How does an antibody grip a patch of β-sheet whose oily and aromatic side chains lie beside charged ones? It has to cover the nonpolar surface without stranding a charge or a backbone group away from water. The target here is a secretion system C-terminal sorting domain-containing protein from Winogradskyella psychrotolerans. All structures and outcomes are computed rather than measured, so every effect on binding is a prediction.

Target sequence: MNIYPNPVSDNLFISKPNSEVLDVVLYDIYGNSVLQQKTIGESVDVSILTEGIYFIEISSENGRRIQKIIKA

Starting antibody Fv: VH: EVQLVESGGGLVQPGGSLRLSCAASEFNVSNYRMSWVRQAPGKGLEWVSVIISPGIYSYADSVKGRFTISRDSSKNTLYLQMNSLRAEDTAVYYCARLPDKEGRPYWGQGTLVTVSS VL: DIQMTQPPSPLFASVGDRVTITCRASQSLYGLLAWYQQKPGKAPKLLIYKASNLASGVPSRFSGSGSETEFTLTISSLQPDDFATYYCQQYPDLSSTFGQGTKVEIK

Numbering runs sequentially along each chain. The site combines strand residues, including target Y27, I53, F55, R64 and K68, with a loop from target D28 to N32. Each design modifies the best design so far, initially the starting Fv.

Does heavy S53Y + heavy G55H + light L32K hurt binding? In CDR-H2, heavy S53 rests against target Y27 and heavy G55 grazes target E57, R64 and I66. In CDR-L1, light L32 packs against target I29.

Result: Yes, predicted binding is far worse, with no reliable pose. Crowding in CDR-H2 or a charge beside isoleucine could each be responsible.

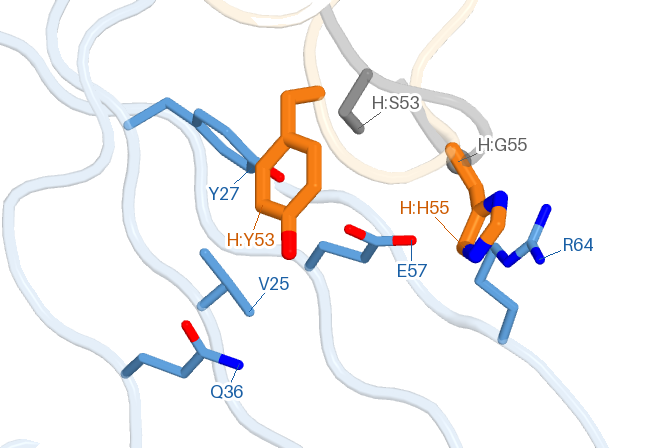
Heavy G55H and S53Y are overlaid on the earlier pose near target Y27, E57 and R64, with old side chains gray, new ones orange and target residues blue. Each close-up shows one of several predicted models, with close polar atoms joined by dashes; the text counts only contacts that most of the models share.

Where does heavy S53Y + P99V + K101Y stand against the best design so far? Heavy S53 meets target Y27, while in CDR-H3, heavy P99 brushes target Y30 and heavy K101 leans on it.

Result: Far behind in predicted binding, and without a dependable pose. Tyrosine at heavy 53 is again a suspect, but it has not been tried alone.

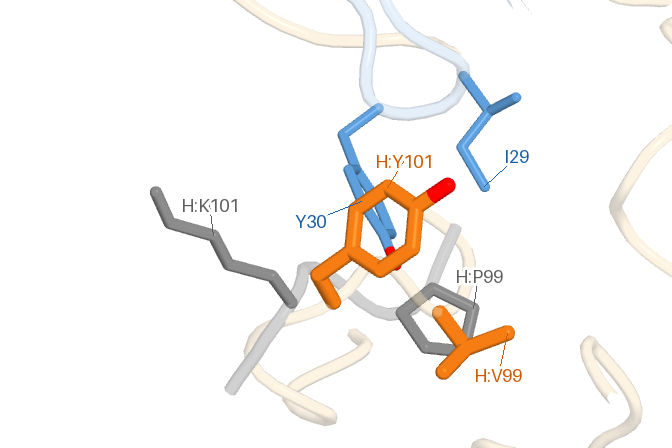
Heavy K101Y and P99V are overlaid on the earlier pose beside target I29 and Y30.

Does light D93Y weaken or strengthen binding? Light D93, in CDR-L3, forms a salt bridge with target K68.

Result: It greatly weakens predicted binding, and the pose becomes uncertain. Tyrosine cannot supply the negative charge that pairs with lysine, so the salt bridge probably matters, though added bulk may also contribute.

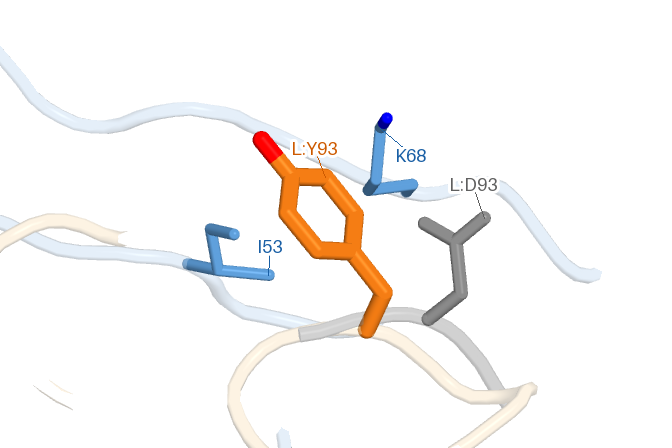
Light D93Y is shown with target I53 and K68.

What does heavy S53F + heavy K101I + light L94V mean for binding? The original residues lie against target Y27, Y30 and F55, respectively.

Result: Sharply reduced predicted binding, with no trustworthy pose. All three designs with a ring at heavy 53 fare poorly, suggesting limited room, although each carries other replacements.

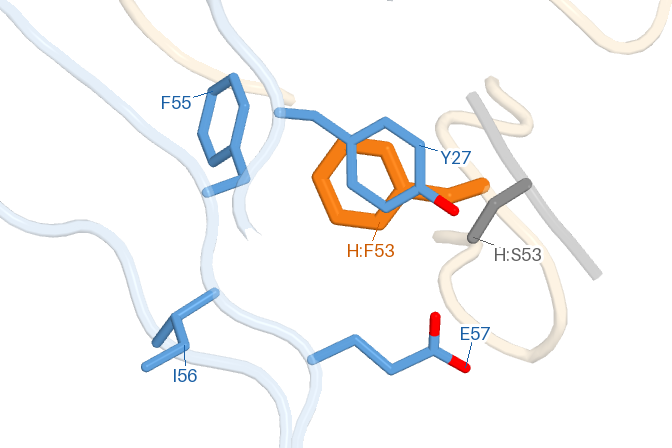
Heavy S53F is overlaid on the earlier pose among target Y27, F55, I56 and E57.

Is heavy D100V + light Y91F + light L94W harmful or helpful? Heavy D100 skims target Y30 from CDR-H3. In CDR-L3, light Y91 covers target I29 and light L94 covers target F55.

Result: Very harmful in the prediction, which settles on no convincing pose. Tryptophan may be oversized here, but the lost charge and hydroxyl cannot be excluded.

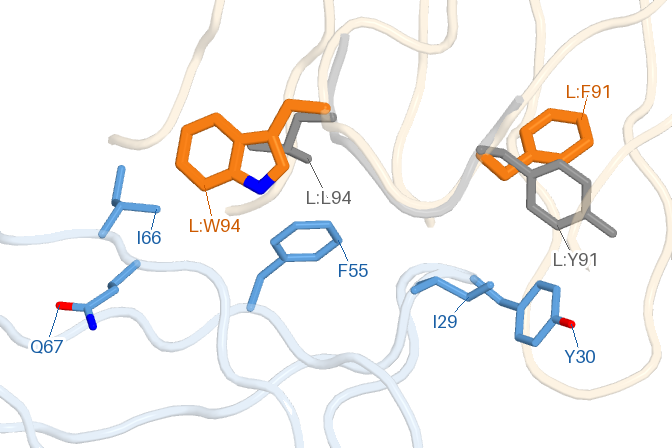
Light L94W and Y91F are overlaid on the earlier pose near target I29, F55 and I66.

Does light P92T hurt binding? This CDR-L3 proline makes only glancing contact with target I53, F55 and K68.

Result: No, it greatly helps predicted binding, and this becomes the best design so far. Light T92 packs against target I53, as light L32 now does too. Heavy R33 gains packing with target Y30, while heavy I52 loses it with target G31. Threonine offers a small nonpolar face, and removing proline's backbone constraint may let the loops seat better.

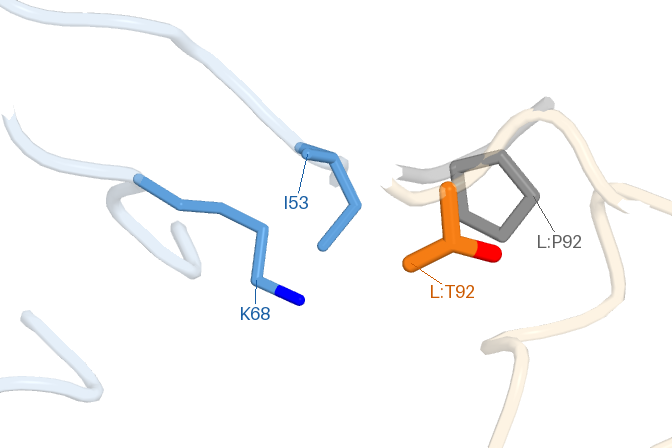
Light P92T is shown beside target I53 and K68.

Where does heavy P99M + heavy D100W + light L94M stand against this design? Both heavy residues just reach target Y30, and light L94 sits on target F55.

Result: Far behind in predicted binding, with no credible pose. Two larger side chains might distort CDR-H3, but their effect cannot be separated from the light replacement.

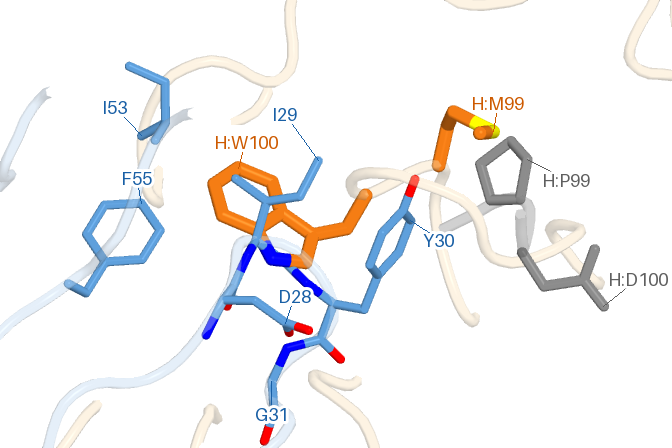
Heavy D100W and P99M are overlaid on the earlier pose near target I29, Y30 and G31.

Does light L32R weaken or strengthen binding? The leucine now touches both target I29 and I53.

Result: It weakens predicted binding considerably. Arginine reaches the same two isoleucines, so the likely cost is chemical: a charged group that needs water or a polar partner is placed against hydrocarbon.

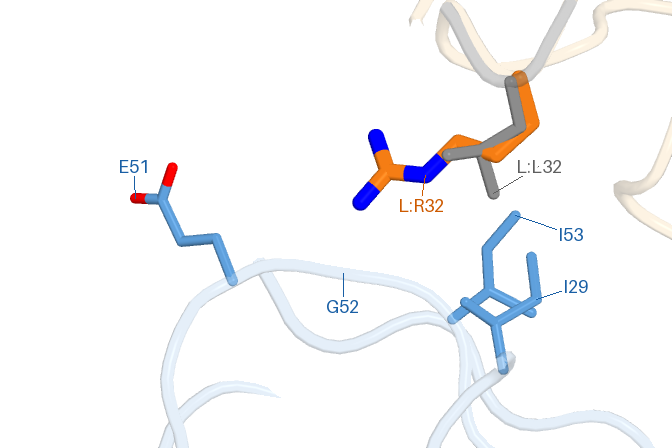
Light L32R is shown with target I29, E51 and I53.

What does light Y30N + L32W + L94A mean for binding? Light Y30, in CDR-L1, spans target I53 and I70. Light L32 meets target I29 and I53, and light L94 meets target F55.

Result: Much reduced predicted binding, and no well-defined pose. Shrinking two nonpolar contacts while enlarging a third plausibly spoils the fit.

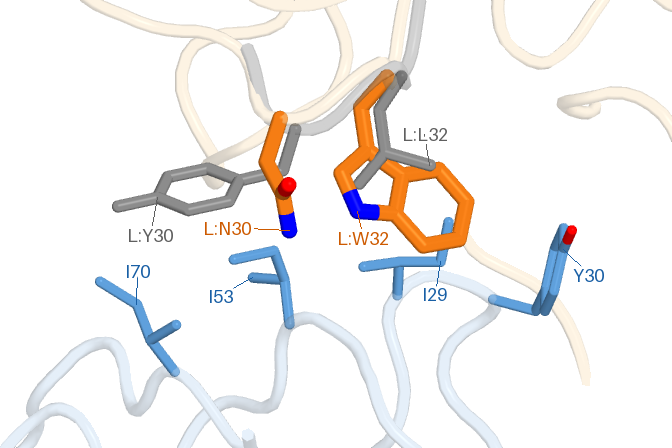
Light L32W and Y30N are overlaid on the earlier pose by target I29, I53 and I70.

Is heavy Y32F harmful or helpful? This CDR-H1 tyrosine lightly brushes target Y30, G31 and N32.

Result: Neither, as predicted binding is about the same, and the replacement is not kept. Phenylalanine makes the same faint contacts, suggesting the hydroxyl contributes little.

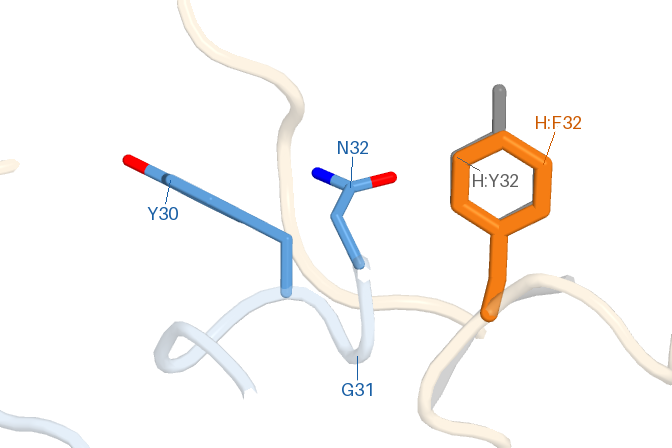
Heavy Y32F is shown beside target Y30, G31 and N32.

Does heavy P54E + heavy L98I + light Y30T hurt binding? Heavy P54, in CDR-H2, grazes target R64. Heavy L98, in CDR-H3, presses on target Y30, and light Y30 covers target I53 and I70.

Result: Yes, predicted binding falls steeply and the pose is unreliable. Any attraction between glutamate and arginine may be outweighed by altered loop shape or the lost ring.

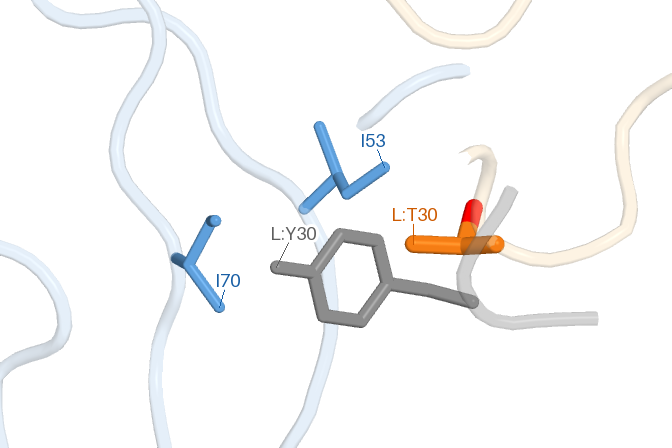
Light Y30T is shown with target I53 and I70.

Where does heavy L98S + light Y30W + light Y91N stand? Heavy L98 contacts target Y30, light Y30 contacts target I53 and I70, and light Y91 contacts target I29.

Result: Far behind in predicted binding. Tryptophan keeps both partners and heavy I52 regains target G31, but serine has no consistent contact and asparagine hardly reaches target I29. Uncovering the target loop is the likeliest cost.

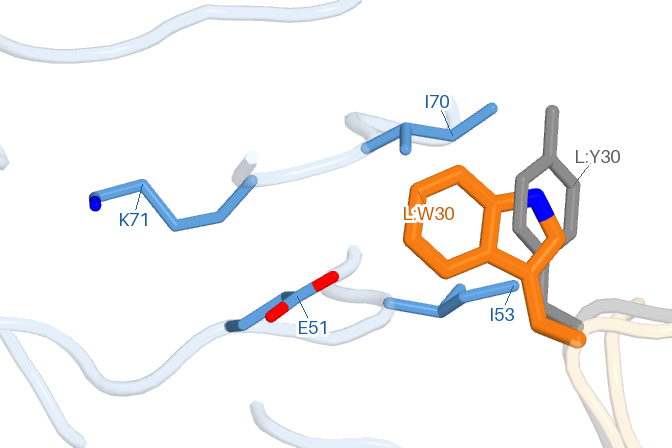
Light Y30W is shown near target I53 and I70.

Does heavy I52Y weaken or strengthen binding? This CDR-H2 isoleucine nestles against target Y27 and F55.

Result: It weakens predicted binding. Tyrosine keeps those partners, adds target I29 and G31, and hydrogen-bonds to the backbone of target D28 and I29. However, heavy R33 loses its packing with target Y30. The larger ring may disturb its neighbor, so extra contacts need not mean a better fit.

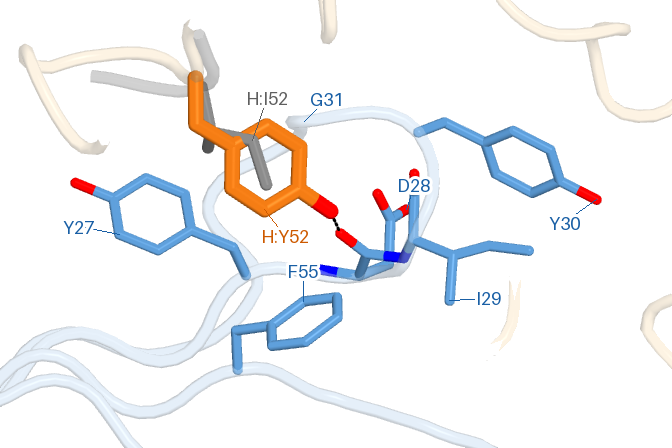
Heavy I52Y is shown among target Y27, D28, I29, G31 and F55.

What does light L94F mean for binding? The leucine lies against target F55.

Result: Greatly reduced predicted binding. Phenylalanine retains target F55 and adds target I66, so the contacts do not explain the loss. A rigid ring may fit less comfortably than leucine.

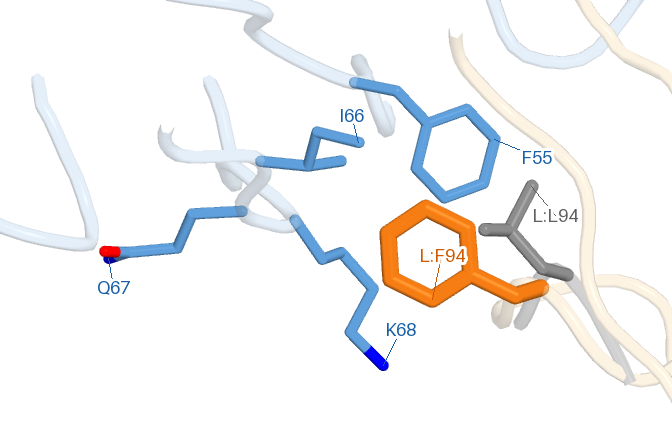
Light L94F is shown with target F55 and I66.

Is heavy S53G + I56M + P99H harmful or helpful? Heavy S53 touches target Y27, heavy I56 in CDR-H2 packs against target Y27, E57 and I66, and heavy P99 skims target Y30.

Result: Helpful to predicted binding, and all three replacements join light P92T in the best design so far. Methionine keeps isoleucine's partners and adds target F55 and I56. Glycine only grazes target Y27, histidine remains peripheral, and heavy I52 recovers target G31. Flexible methionine may follow the sheet better, perhaps with room freed by glycine, but no replacement can be credited alone.

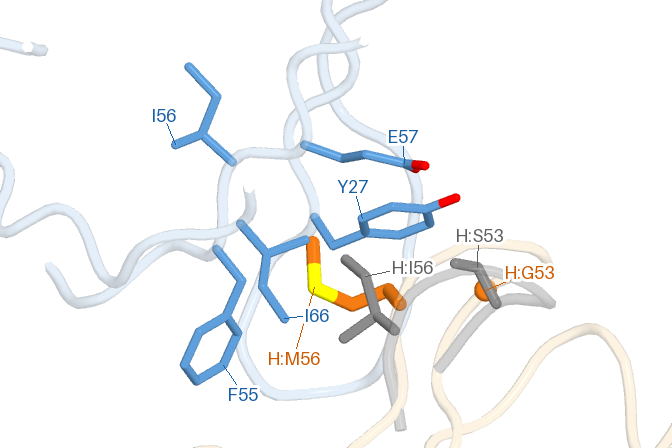
Heavy I56M and S53G are shown with target Y27, F55, I56, E57 and I66.

Does heavy Y57L + light T92E + light L94F hurt binding? Heavy Y57, in CDR-H2, hydrogen-bonds to target R64. Light T92 and L94 rest on target I53 and F55, respectively.

Result: Yes, predicted binding is far worse. Leucine loses the hydrogen bond and all stable contact, glutamate brings charge against target I53, and phenylalanine again adds target I66. Heavy P54 gains target Y27 while heavy I52 loses target G31. Light L94F is already unfavorable alone, so the other costs remain uncertain.

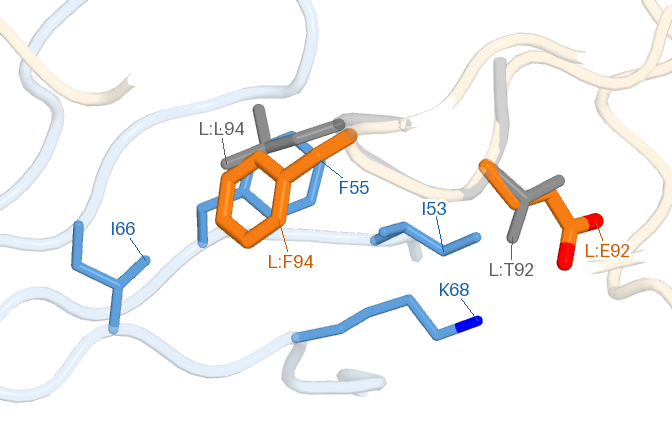
Light T92E and L94F are shown with target I53, F55, I66 and K68.

Where does heavy I52T + light L32I + light D93G stand? Heavy I52 contacts target Y27, G31 and F55, light L32 contacts target I29 and I53, and light D93 pairs with target K68.

Result: Far behind in predicted binding, with no secure pose. Glycine, like tyrosine earlier, removes the charge at light 93, which may suffice, though two packing residues also change.

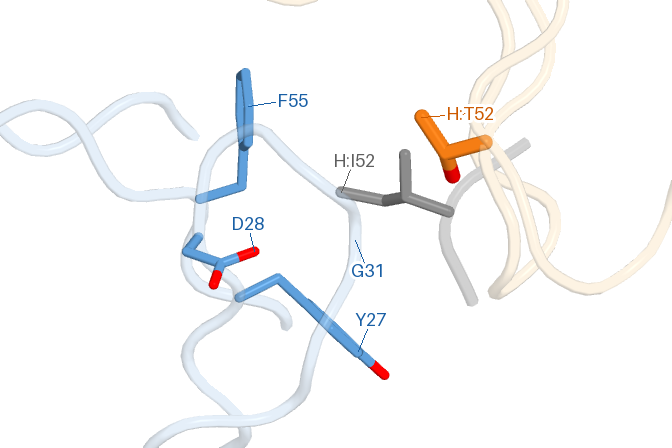
Heavy I52T is shown near target Y27, G31 and F55.

Does heavy G55A + light Y91T + light T92L weaken or strengthen binding? Heavy G55 now hydrogen-bonds through its backbone to target R64. Light Y91 covers target I29, and light T92 meets target I53.

Result: It strongly weakens predicted binding. Alanine loses the hydrogen bond, only brushing target E57, R64 and I66. Threonine at light 91 holds no lasting contact, and heavy M56 loses target I56. These losses probably outweigh leucine's contacts with target I53 and K68.

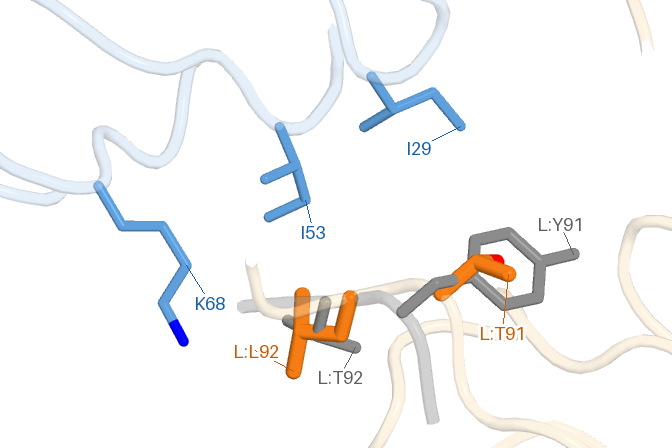
Light T92L and Y91T are shown with target I29, I53 and K68.

The best design overall carries light P92T and heavy S53G + I56M + P99H. It is predicted to bind far better than the starting Fv, with a confidently modeled interface.

Final sequence: VH: EVQLVESGGGLVQPGGSLRLSCAASEFNVSNYRMSWVRQAPGKGLEWVSVIIGPGMYSYADSVKGRFTISRDSSKNTLYLQMNSLRAEDTAVYYCARLHDKEGRPYWGQGTLVTVSS VL: DIQMTQPPSPLFASVGDRVTITCRASQSLYGLLAWYQQKPGKAPKLLIYKASNLASGVPSRFSGSGSETEFTLTISSLQPDDFATYYCQQYTDLSSTFGQGTKVEIK

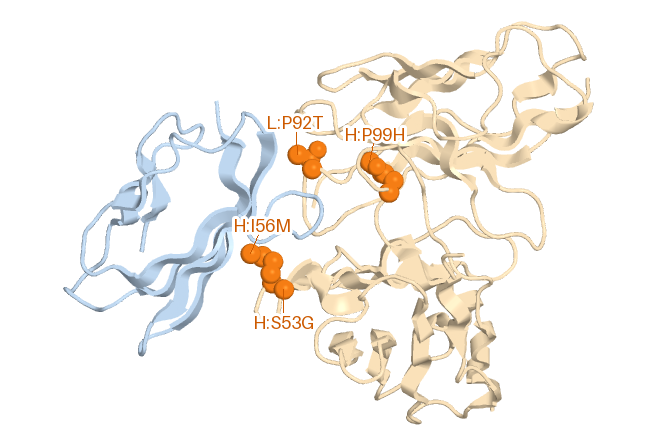
The final complex shows the target in pale blue and the binder in pale orange, with side chains that differ from the start as orange spheres.

For this target, the predictions favor closely fitted nonpolar side chains over the sheet. Heavy I52 and M56 cover target Y27 and F55, with light L94 also on target F55. Light Y30, L32 and the compact T92 gather around target I53, while light L32 and the ring of light Y91 cover target I29. Heavy L98 and K101 pack against target Y30.

The favored design surrounds this packing with polar partners. Light D93 supplies an acid for target K68, the backbone of heavy G55 and the tyrosine at heavy 57 hydrogen-bond to target R64, heavy R33 engages the backbone of target I29 and Y30, and light K50 hydrogen-bonds to target Y30.

Single replacements argue against arginine at light 32, tyrosine in place of the acid at light 93, and rings at heavy 52 or light 94. Combined replacements suggest, less firmly, keeping heavy 53 small, heavy 55 as glycine and light 91 large. Throughout, the predictions favor matching shape and polarity over simply adding contacts.